# Designing a minibinder for SarZ

The target is the HTH-type transcriptional regulator SarZ from Spirochaetota.

Target sequence: MTFQLSLSNLLTKAAREVTRRYQREVAPYGITASQAGLIFFLEKTGPTCQVRLAQILHLDKTNVNAMVRKLEQAGFLVQERDEDDARRSRIALTPKGKKLSVKLGDVDRRVGDEFNALAGSAENETIIREYLEKIVFPSSDQGEE

Starting binder: SEEEDAQKEAIRDEYTAKKAALINAHVEIQGTIMRKDADAYHEFRRIGAEPGPAMRVIDTYDVQLDEADAVFNRLMDQLDAQEGALLAAV

Co-folded model of the target and the binder:
């Protein structure tokens, strides 16, 4: 039997490689790849709450809360308190955060293009994307049988 | 005040640079472990290694990466705490 990693093991290693590549690109800004993802996402959505951020970023609430506090301290975010319900605090980019988010969009495009090119063709990329989406966004009804 | 705001931004700039250096060092540590992982994987494929023994070696690199991440996270938390204390003192 010839040694071969399973697809699940390969996915784990690929995720680390992608994260490390983004980390190298965003290091000059003094932020982690996860923090960069949060800033980039906030630019796309505008102000939103921690619950929505956690859901969309596939992170638990504790991790999102910690990242928000660190990024607020660094001057990239503000928390806008809801006068009627403090639990509905909204998170928004500062001007400093907005300027950084533009640069992160360029990083995202460049790094994404490099990894997409490894697929070798648009047809292969489509197949790979469909496979990954089944993993990341599974149907809750698939187990009906 | 404007003076206080300028002091805070100077602190933030200093800690941006410190974090950048730490992140770059961590990226290099990860790269070293990942190269060893890749080298082992390719050798095991080439020689047709037995899956059990080969997987045990490969798994040690995942452990090393987790340990490096834990150290990195602790050091980043320390930088964030230092920055916070200086900002609060302004």
């Amino acid at each position: 039997m010839t040694f071969q990693l399973s697809l699940s093991n390969l996915l784990t290693k690929a995720a680390r490689e992608v994260t490390r590549r983004y980390q190298r690109e965003v290091a000059p800004y003094g932020i982690t790849a996860s923090q960069a993802g949060l800033i980039f996402f906030l630019e796309k959505t505008g102000p939103t709450c921690q619950v929505r951020l956690a859901q969309i970023l596939h992170l638990d609430k504790t991790n999102v809360n910690a990242m928000v506090r660190k990024l607020e301290q660094a001057g990239f975010l503000v928390q806008e308190r809801d006068e009627d319900d403090a639990r509905r605090s909204r998170i928004a980019l500062t001007p400093k955060g907005k300027k950084l988010s533009v640069k992160l969009g360029d990083v995202d495009r460049r790094v994404g293009d490099e990894f997409n090119a490894l697929a070798g063709s648009a047809e292969n990329e489509t197949i790979i994307r469909e496979y990954l989406e089944k993993i990341v966004f599974p149907s809750s009804d698939q187990g009906e049988e | 005040s404007e003076e206080e705001d300028a002091q805070k931004e100077a602190i933030r700039d200093e800690y941006t640079a410190k974090k950048a250096a730490l992140i770059n060092a961590h990226v290099e540590i990860q790269g070293t472990i990942m190269r060893k992982d890749a080298d082992a994987y390719h050798e095991f494929r080439r020689i047709g290694a037995e899956p059990g023994p080969a997987m045990r070696v490969i798994d040690t690199y995942d452990v090393q990466l987790d340990e490096a991440d834990a150290v990195f996270n602790r050091l980043m938390d320390q930088l964030d705490a230092q920055e916070g204390a200086l900002l609060a003192a302004v």

All structures and binding outcomes here are predictions from modelled interfaces, not measurements.

## Contacts along the binder's two helices

Problem: The parent, meaning the best design to date, is initially the starting binder. Its K19, on helix 1, lies against target G30, and its I58, on helix 2, against target F3. Would K19I/I58N hurt its grip?

Solution: Yes, predicted binding is far weaker. I19 still meets G30, but N58 leaves F3 and only grazes target L5 and K13. Binder E9, R12 and T16 also lose contacts, though E83 gains a hydrogen bond to target Q73. A polar amide may suit the aromatic F3 poorly, but either edit could be responsible.

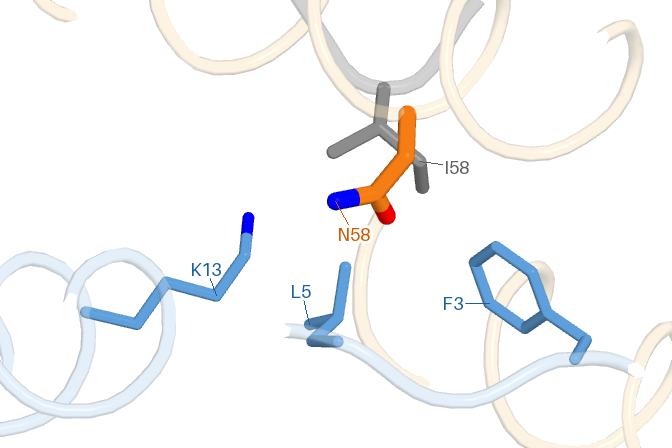
I58N beside target F3, L5 and K13, with the old side chain gray, the new one orange and target residues blue. Throughout, dashed lines are the polar contacts of just the one model drawn; some don't hold up in repeat predictions, and the text doesn't count them.

Problem: Binder R12, on helix 1, hydrogen-bonds to the backbone of target Q73 and touches A74, near the positive K96. What effect does R12K have?

Solution: A very unfavourable one, with no reliable complex predicted. Lysine keeps the charge, so the important feature is probably arginine's reach or its flat, hydrogen-bonding guanidinium group.

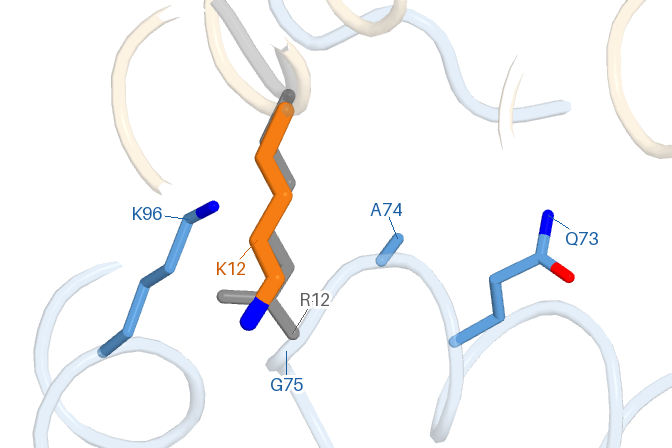
R12K, overlaid on the parent's pose, near target Q73, A74 and K96.

Problem: On helix 2, binder A54 contacts target F3, while D80 forms a salt bridge with target K70 and a backbone hydrogen bond with Q73. How does A54W/D80N stack up against the parent?

Solution: Far behind in the prediction, which cannot place it with confidence. Tryptophan may crowd F3, and asparagine lacks the charge to pair with K70. Either could explain the loss.

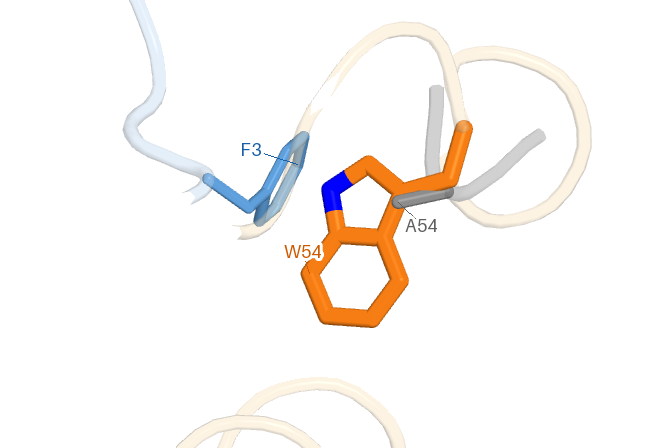
A54W, overlaid on the parent's pose, beside target F3.

Problem: Binder I23, on helix 1, nestles among target Q23, A27, G30 and I31. Binder A49, in the loop, skims target M1 and F3. What does I23Y/A49K mean for target engagement?

Solution: Much weaker engagement is predicted, with no dependable docking. Tyrosine may be too bulky for isoleucine's niche, although the new lysine could also contribute.

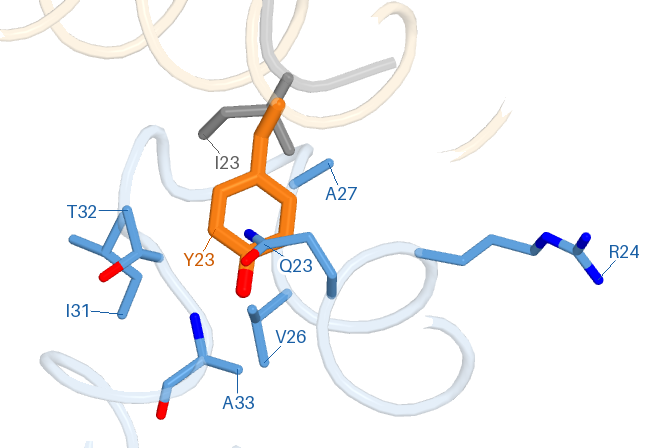
I23Y, overlaid on the parent's pose, among target Q23, A27, I31 and their neighbours.

Problem: Binder A20, on helix 1, rests against target P28. Would A20E loosen the binder's hold?

Solution: Yes, predicted binding falls steeply, and the model settles on no trustworthy arrangement. A methyl group suits proline's nonpolar ring, whereas glutamate probably forces bulk and an unpaired charge into a tight spot.

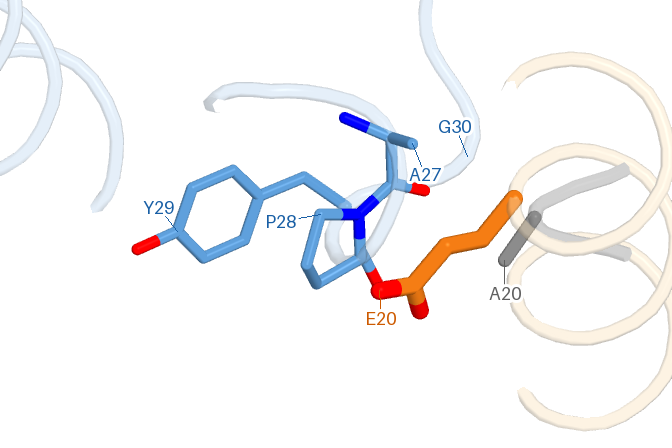
A20E, overlaid on the parent's pose, beside target A27, P28, Y29 and G30.

## The interface edges and the target's N-terminus

Problem: Binder M76, on helix 2, only brushes target T32. How would you characterise M76L?

Solution: Favourable: predicted binding improves, and this variant becomes the parent. L76 touches T32 just as lightly, while distant binder R45 gains contact with target Q4. The local contacts do not explain the gain, though leucine, being less flexible, may steady the helices.

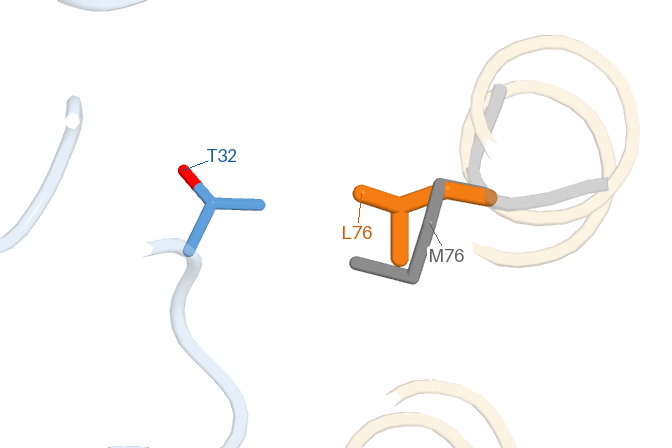
M76L beside target T32.

Problem: Binder G31, on helix 1, lightly touches target R20, and P51, on helix 2, lightly touches target F3. Where does G31K/P51V stand against the parent?

Solution: Far behind, with no credible complex predicted. Lysine may repel R20, or losing proline may reshape the start of helix 2.

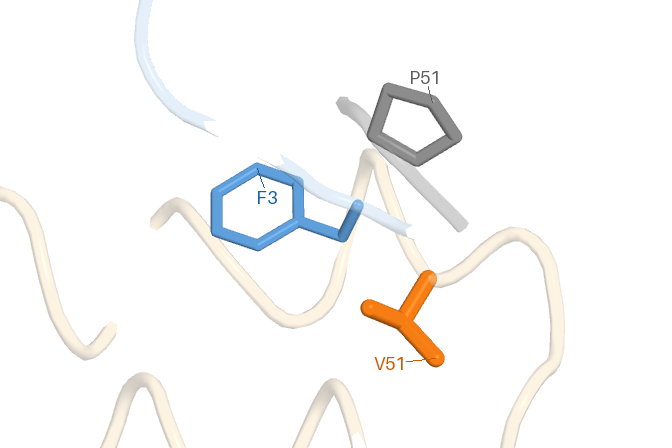
P51V, overlaid on the parent's pose, near target F3.

Problem: Binder Y41, on helix 1, covers target F3, Q4 and L5, and binder I58 meets F3 from helix 2. What follows from Y41I/I58T?

Solution: Probably much weaker engagement, as the model finds no convincing fit. Both side chains shrink and position 58 turns more polar, which likely strips away the surface that cradles F3.

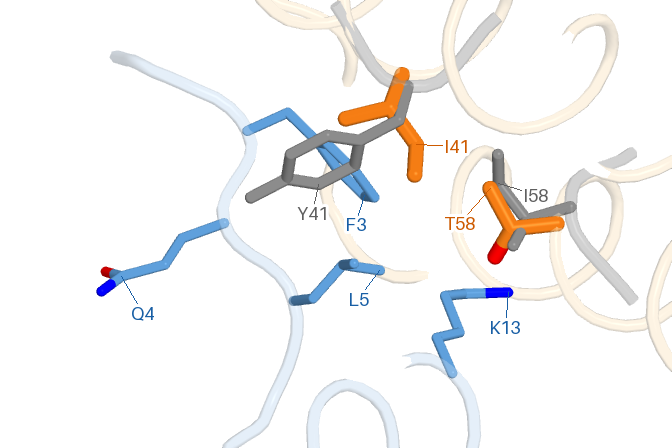
Y41I/I58T near target F3, Q4, L5 and K13.

Problem: Binder Q7, early in helix 1, has no lasting contact with the target. Would Q7R weaken binding?

Solution: No, predicted binding holds about steady, and the parent stays. R7 also finds no partner, so it presumably faces solvent. Binder R45 loses its contact with target Q4 at no evident cost.

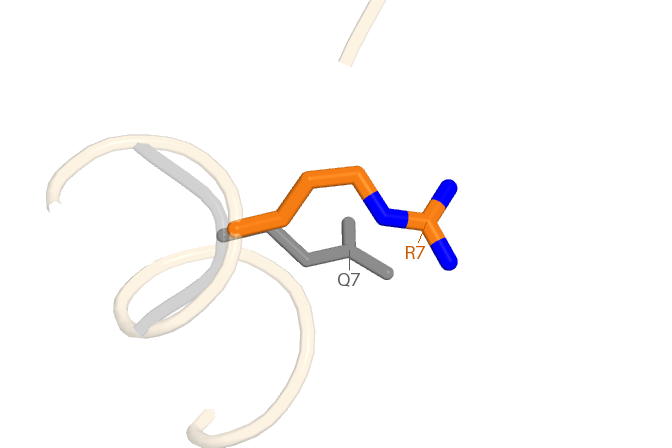
Q7R, with no target residue close enough to be drawn.

## The target's basic helix and neighbouring patches

Problem: Binder D37, on helix 1, and D62, on helix 2, both form salt bridges with target K13. What is the effect of D37E/D62Q?

Solution: Favourable: modelled binding improves, and both edits join the parent. E37 lies along K13 and pairs with both it and target R16, while Q62 hydrogen-bonds to R16. Binder D66 and D69 give up their salt bridges to R16, and R45 loses target Q4. Glutamate's reach plausibly serves these basic residues better than a cluster of aspartates, though neither edit is tested alone.

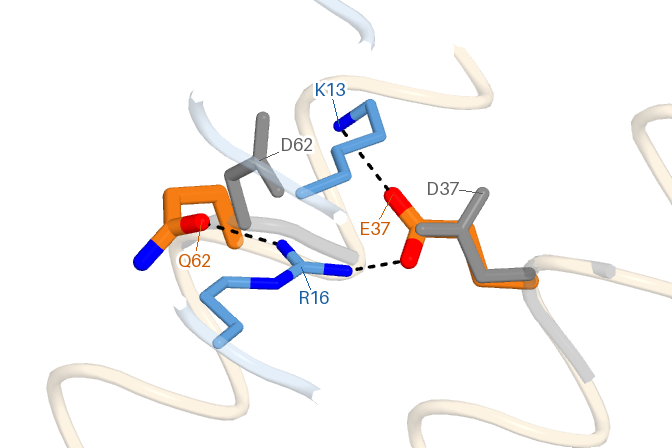
D37E/D62Q with target K13 and R16.

Problem: Near the start of helix 2, binder G52 makes no consistent target contact, and M55 touches target F3 and L5. How does G52D/M55Q compare with the parent?

Solution: It comes out ahead in predicted binding and becomes the parent. D52 stays clear of the target, and Q55 keeps F3 but loses L5, so the contacts do not account for the gain. Replacing a flexible glycine with an acid may stabilise the helix's N-terminal end.

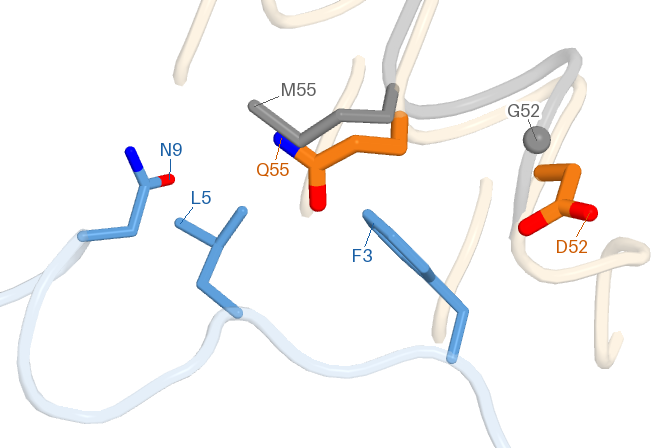
G52D/M55Q near target F3, L5 and N9.

Problem: Binder I23 fills the niche beside target Q23, A27, G30 and I31, and binder G31 grazes target R20. What would you predict for I23S/G31A?

Solution: Probably weaker engagement. S23 retains only A27, and A31 still just grazes R20. Binder V27 loses its hold on R20, which binder Q30 now touches. Serine likely leaves the niche underfilled, although the alanine may share the blame.

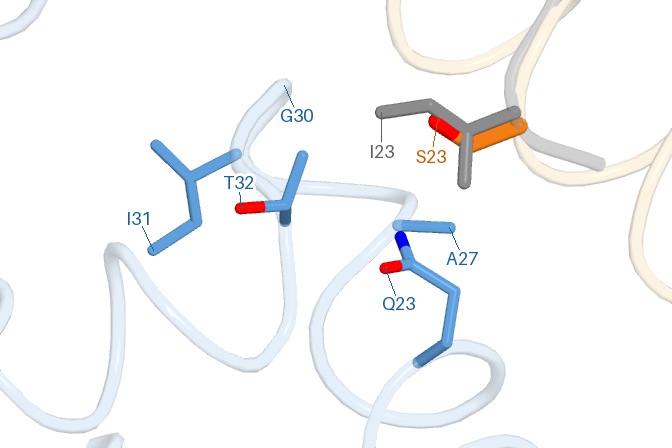
I23S among target Q23, A27, G30, I31 and T32.

## Around target K96 and F3

Problem: Binder E9, on helix 1, forms a salt bridge with target K96. Would E9L hurt the grip?

Solution: No, binding is expected to stay about the same, and the parent is kept. L9 makes no persistent contact. The lost bridge was probably worth little, as is common for ion pairs exposed to water.

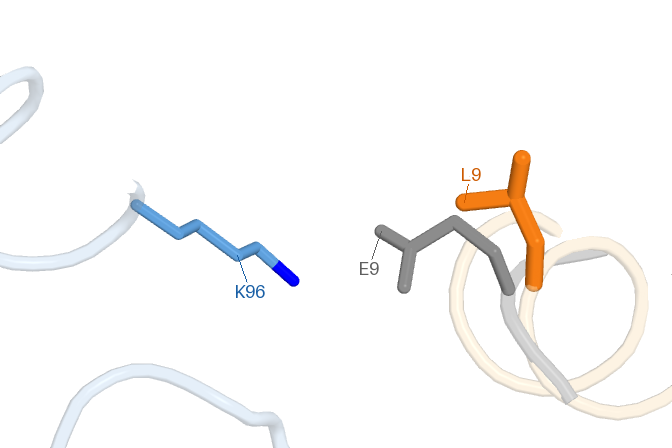
E9L near target K96.

Problem: Binder I58 sits against target F3. How does I58L affect binding?

Solution: The predicted effect is roughly neutral, so the edit is not adopted. L58 touches target F3 and L5, and binder F72 picks up target T32. Leucine preserves size and nonpolar character, which may be what the asparagine and threonine variants lacked.

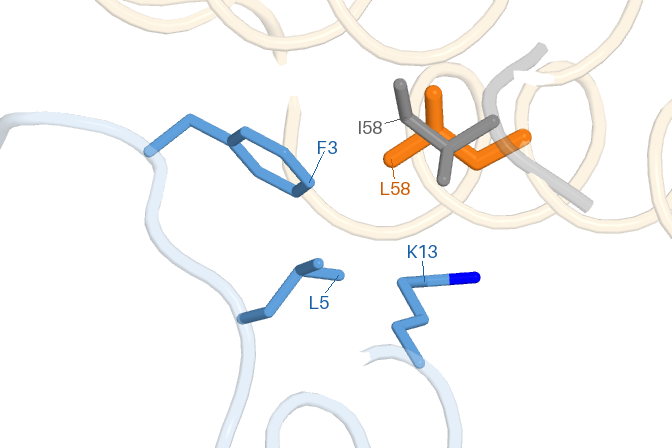
I58L beside target F3, L5 and K13.

Problem: Binder F44, late in helix 1, also contacts target F3. How does F44L measure up to the parent?

Solution: Roughly level in the prediction, leaving the parent in place. L44 keeps the contact, and binder R45 now reaches F3 too. A nonpolar surface seems sufficient here, even without a ring.

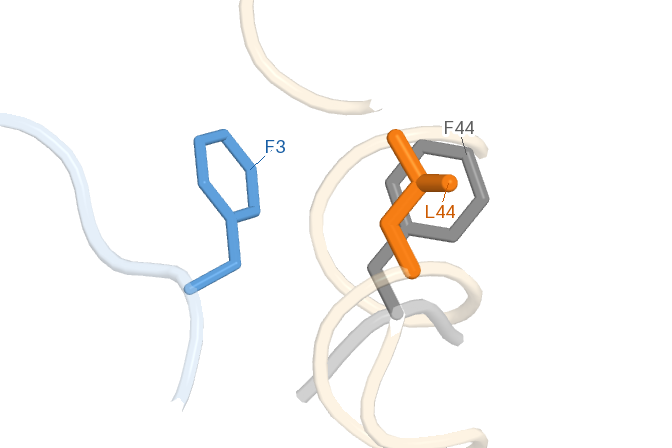
F44L beside target F3.

## The middle of helix 1 and the binder's turn

Problem: Binder I23 occupies its niche by target A27 and I31, while binder M34, further along helix 1, lies across target R16, E17 and R20. What is the consequence of I23R/M34R?

Solution: Predicted engagement is far weaker. R23 keeps the old contacts, adds target T32 and hydrogen-bonds to the backbone of G30 and I31. R34 still touches target R16, but brings positive charge close to it and K13. Binder V27 loses target R20 to binder Q30, and binder L65 loses R16. Repulsion at 34 plausibly outweighs the new bonds, though the edits are not separated.

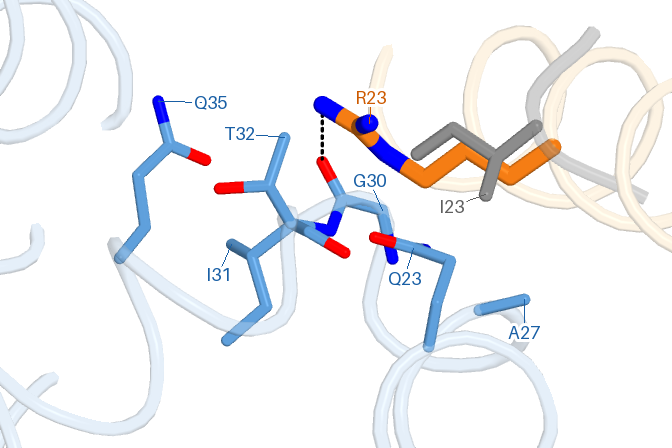
I23R among target Q23, A27, G30, I31 and T32.

Problem: On helix 1, binder T16 touches target Y29. Binder V27 contacts target R20, Q23 and R24, with a backbone hydrogen bond to R20. Would T16K/V27D weaken the hold?

Solution: No, predicted binding is about unchanged, and the parent remains. K16 still meets Y29. D27 keeps the backbone bond and forms salt bridges with R20 and R24, while binder Q30 engages target R16 and R20. However, D27 leaves target Q23, binder A20 loses target P28, and binder I23 loses target G30. The charge pairing may merely offset looser packing.

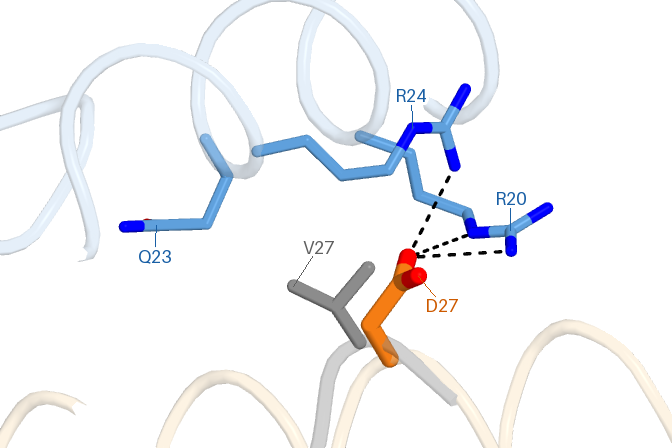
V27D with target R20, Q23 and R24.

Problem: Binder F44 lies against target F3, and binder E50, in the loop, has no stable target contact. How would you characterise F44L/E50D?

Solution: Neutral: modelled binding is essentially unaltered, and neither edit is kept. As with F44L alone, binder L44 and R45 touch F3. D50 stays off the target, so shortening this acid apparently matters little.

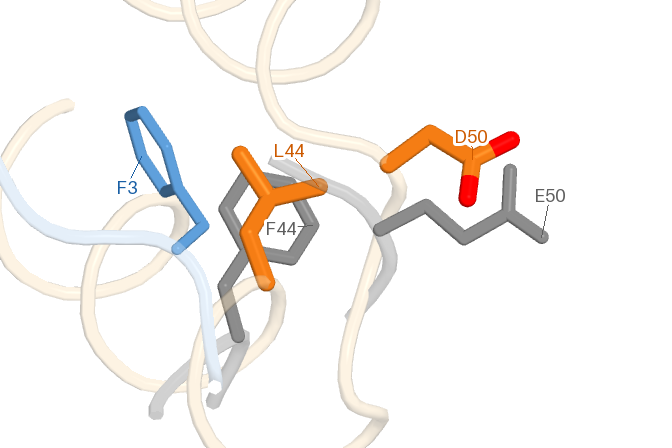
F44L/E50D near target F3.

## What SarZ wants from a binder

The best design carries D37E/G52D/M55Q/D62Q/M76L. It is predicted to bind far better than the starting binder, with a confidently modelled interface.

Final binder: SEEEDAQKEAIRDEYTAKKAALINAHVEIQGTIMRKEADAYHEFRRIGAEPDPAQRVIDTYQVQLDEADAVFNRLLDQLDAQEGALLAAV

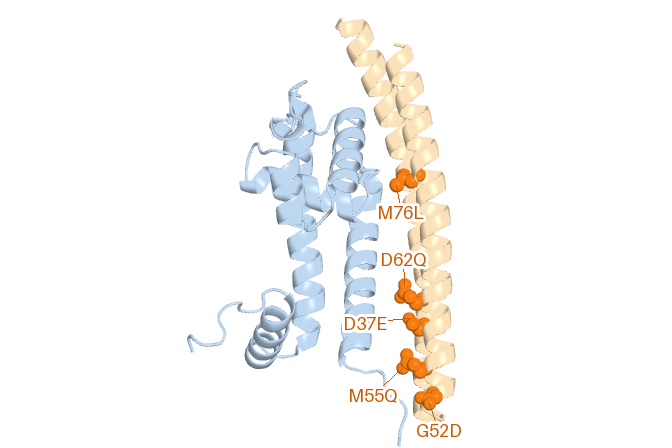
The whole final complex, with the target pale blue, the binder pale orange and side chains that differ from the start as orange spheres.

The predictions favour a largely nonpolar cradle for target F3, built from binder Y41, F44, A54 and I58, with Q55 and R45 alongside. Leucine serves at 44 or 58, whereas variants with a polar residue at 58 or tryptophan at 54 fare badly, each alongside another edit.

Along helix 1, the models favour arginine at 12 for the backbone of target Q73, and small alanine at 20 against target P28. Single edits to lysine and glutamate, respectively, are very costly. Isoleucine remains the choice at 23, although its replacements all come in paired edits.

Facing target K13, R16 and R20, the preferred set is binder E37, Q62 and nonpolar M34, and added positive charge at 31 or 34 looks risky. Binder D80 is worth keeping opposite target K70. L76 and the D52/Q55 pair also help in the predictions, for reasons their contacts leave open.

Extra contacts alone do not ensure better predicted binding: new salt bridges at 27 bring no net gain, and the one at 9 is dispensable. What the predictions favour most is a close fit, with side chains of the right size, reach and charge.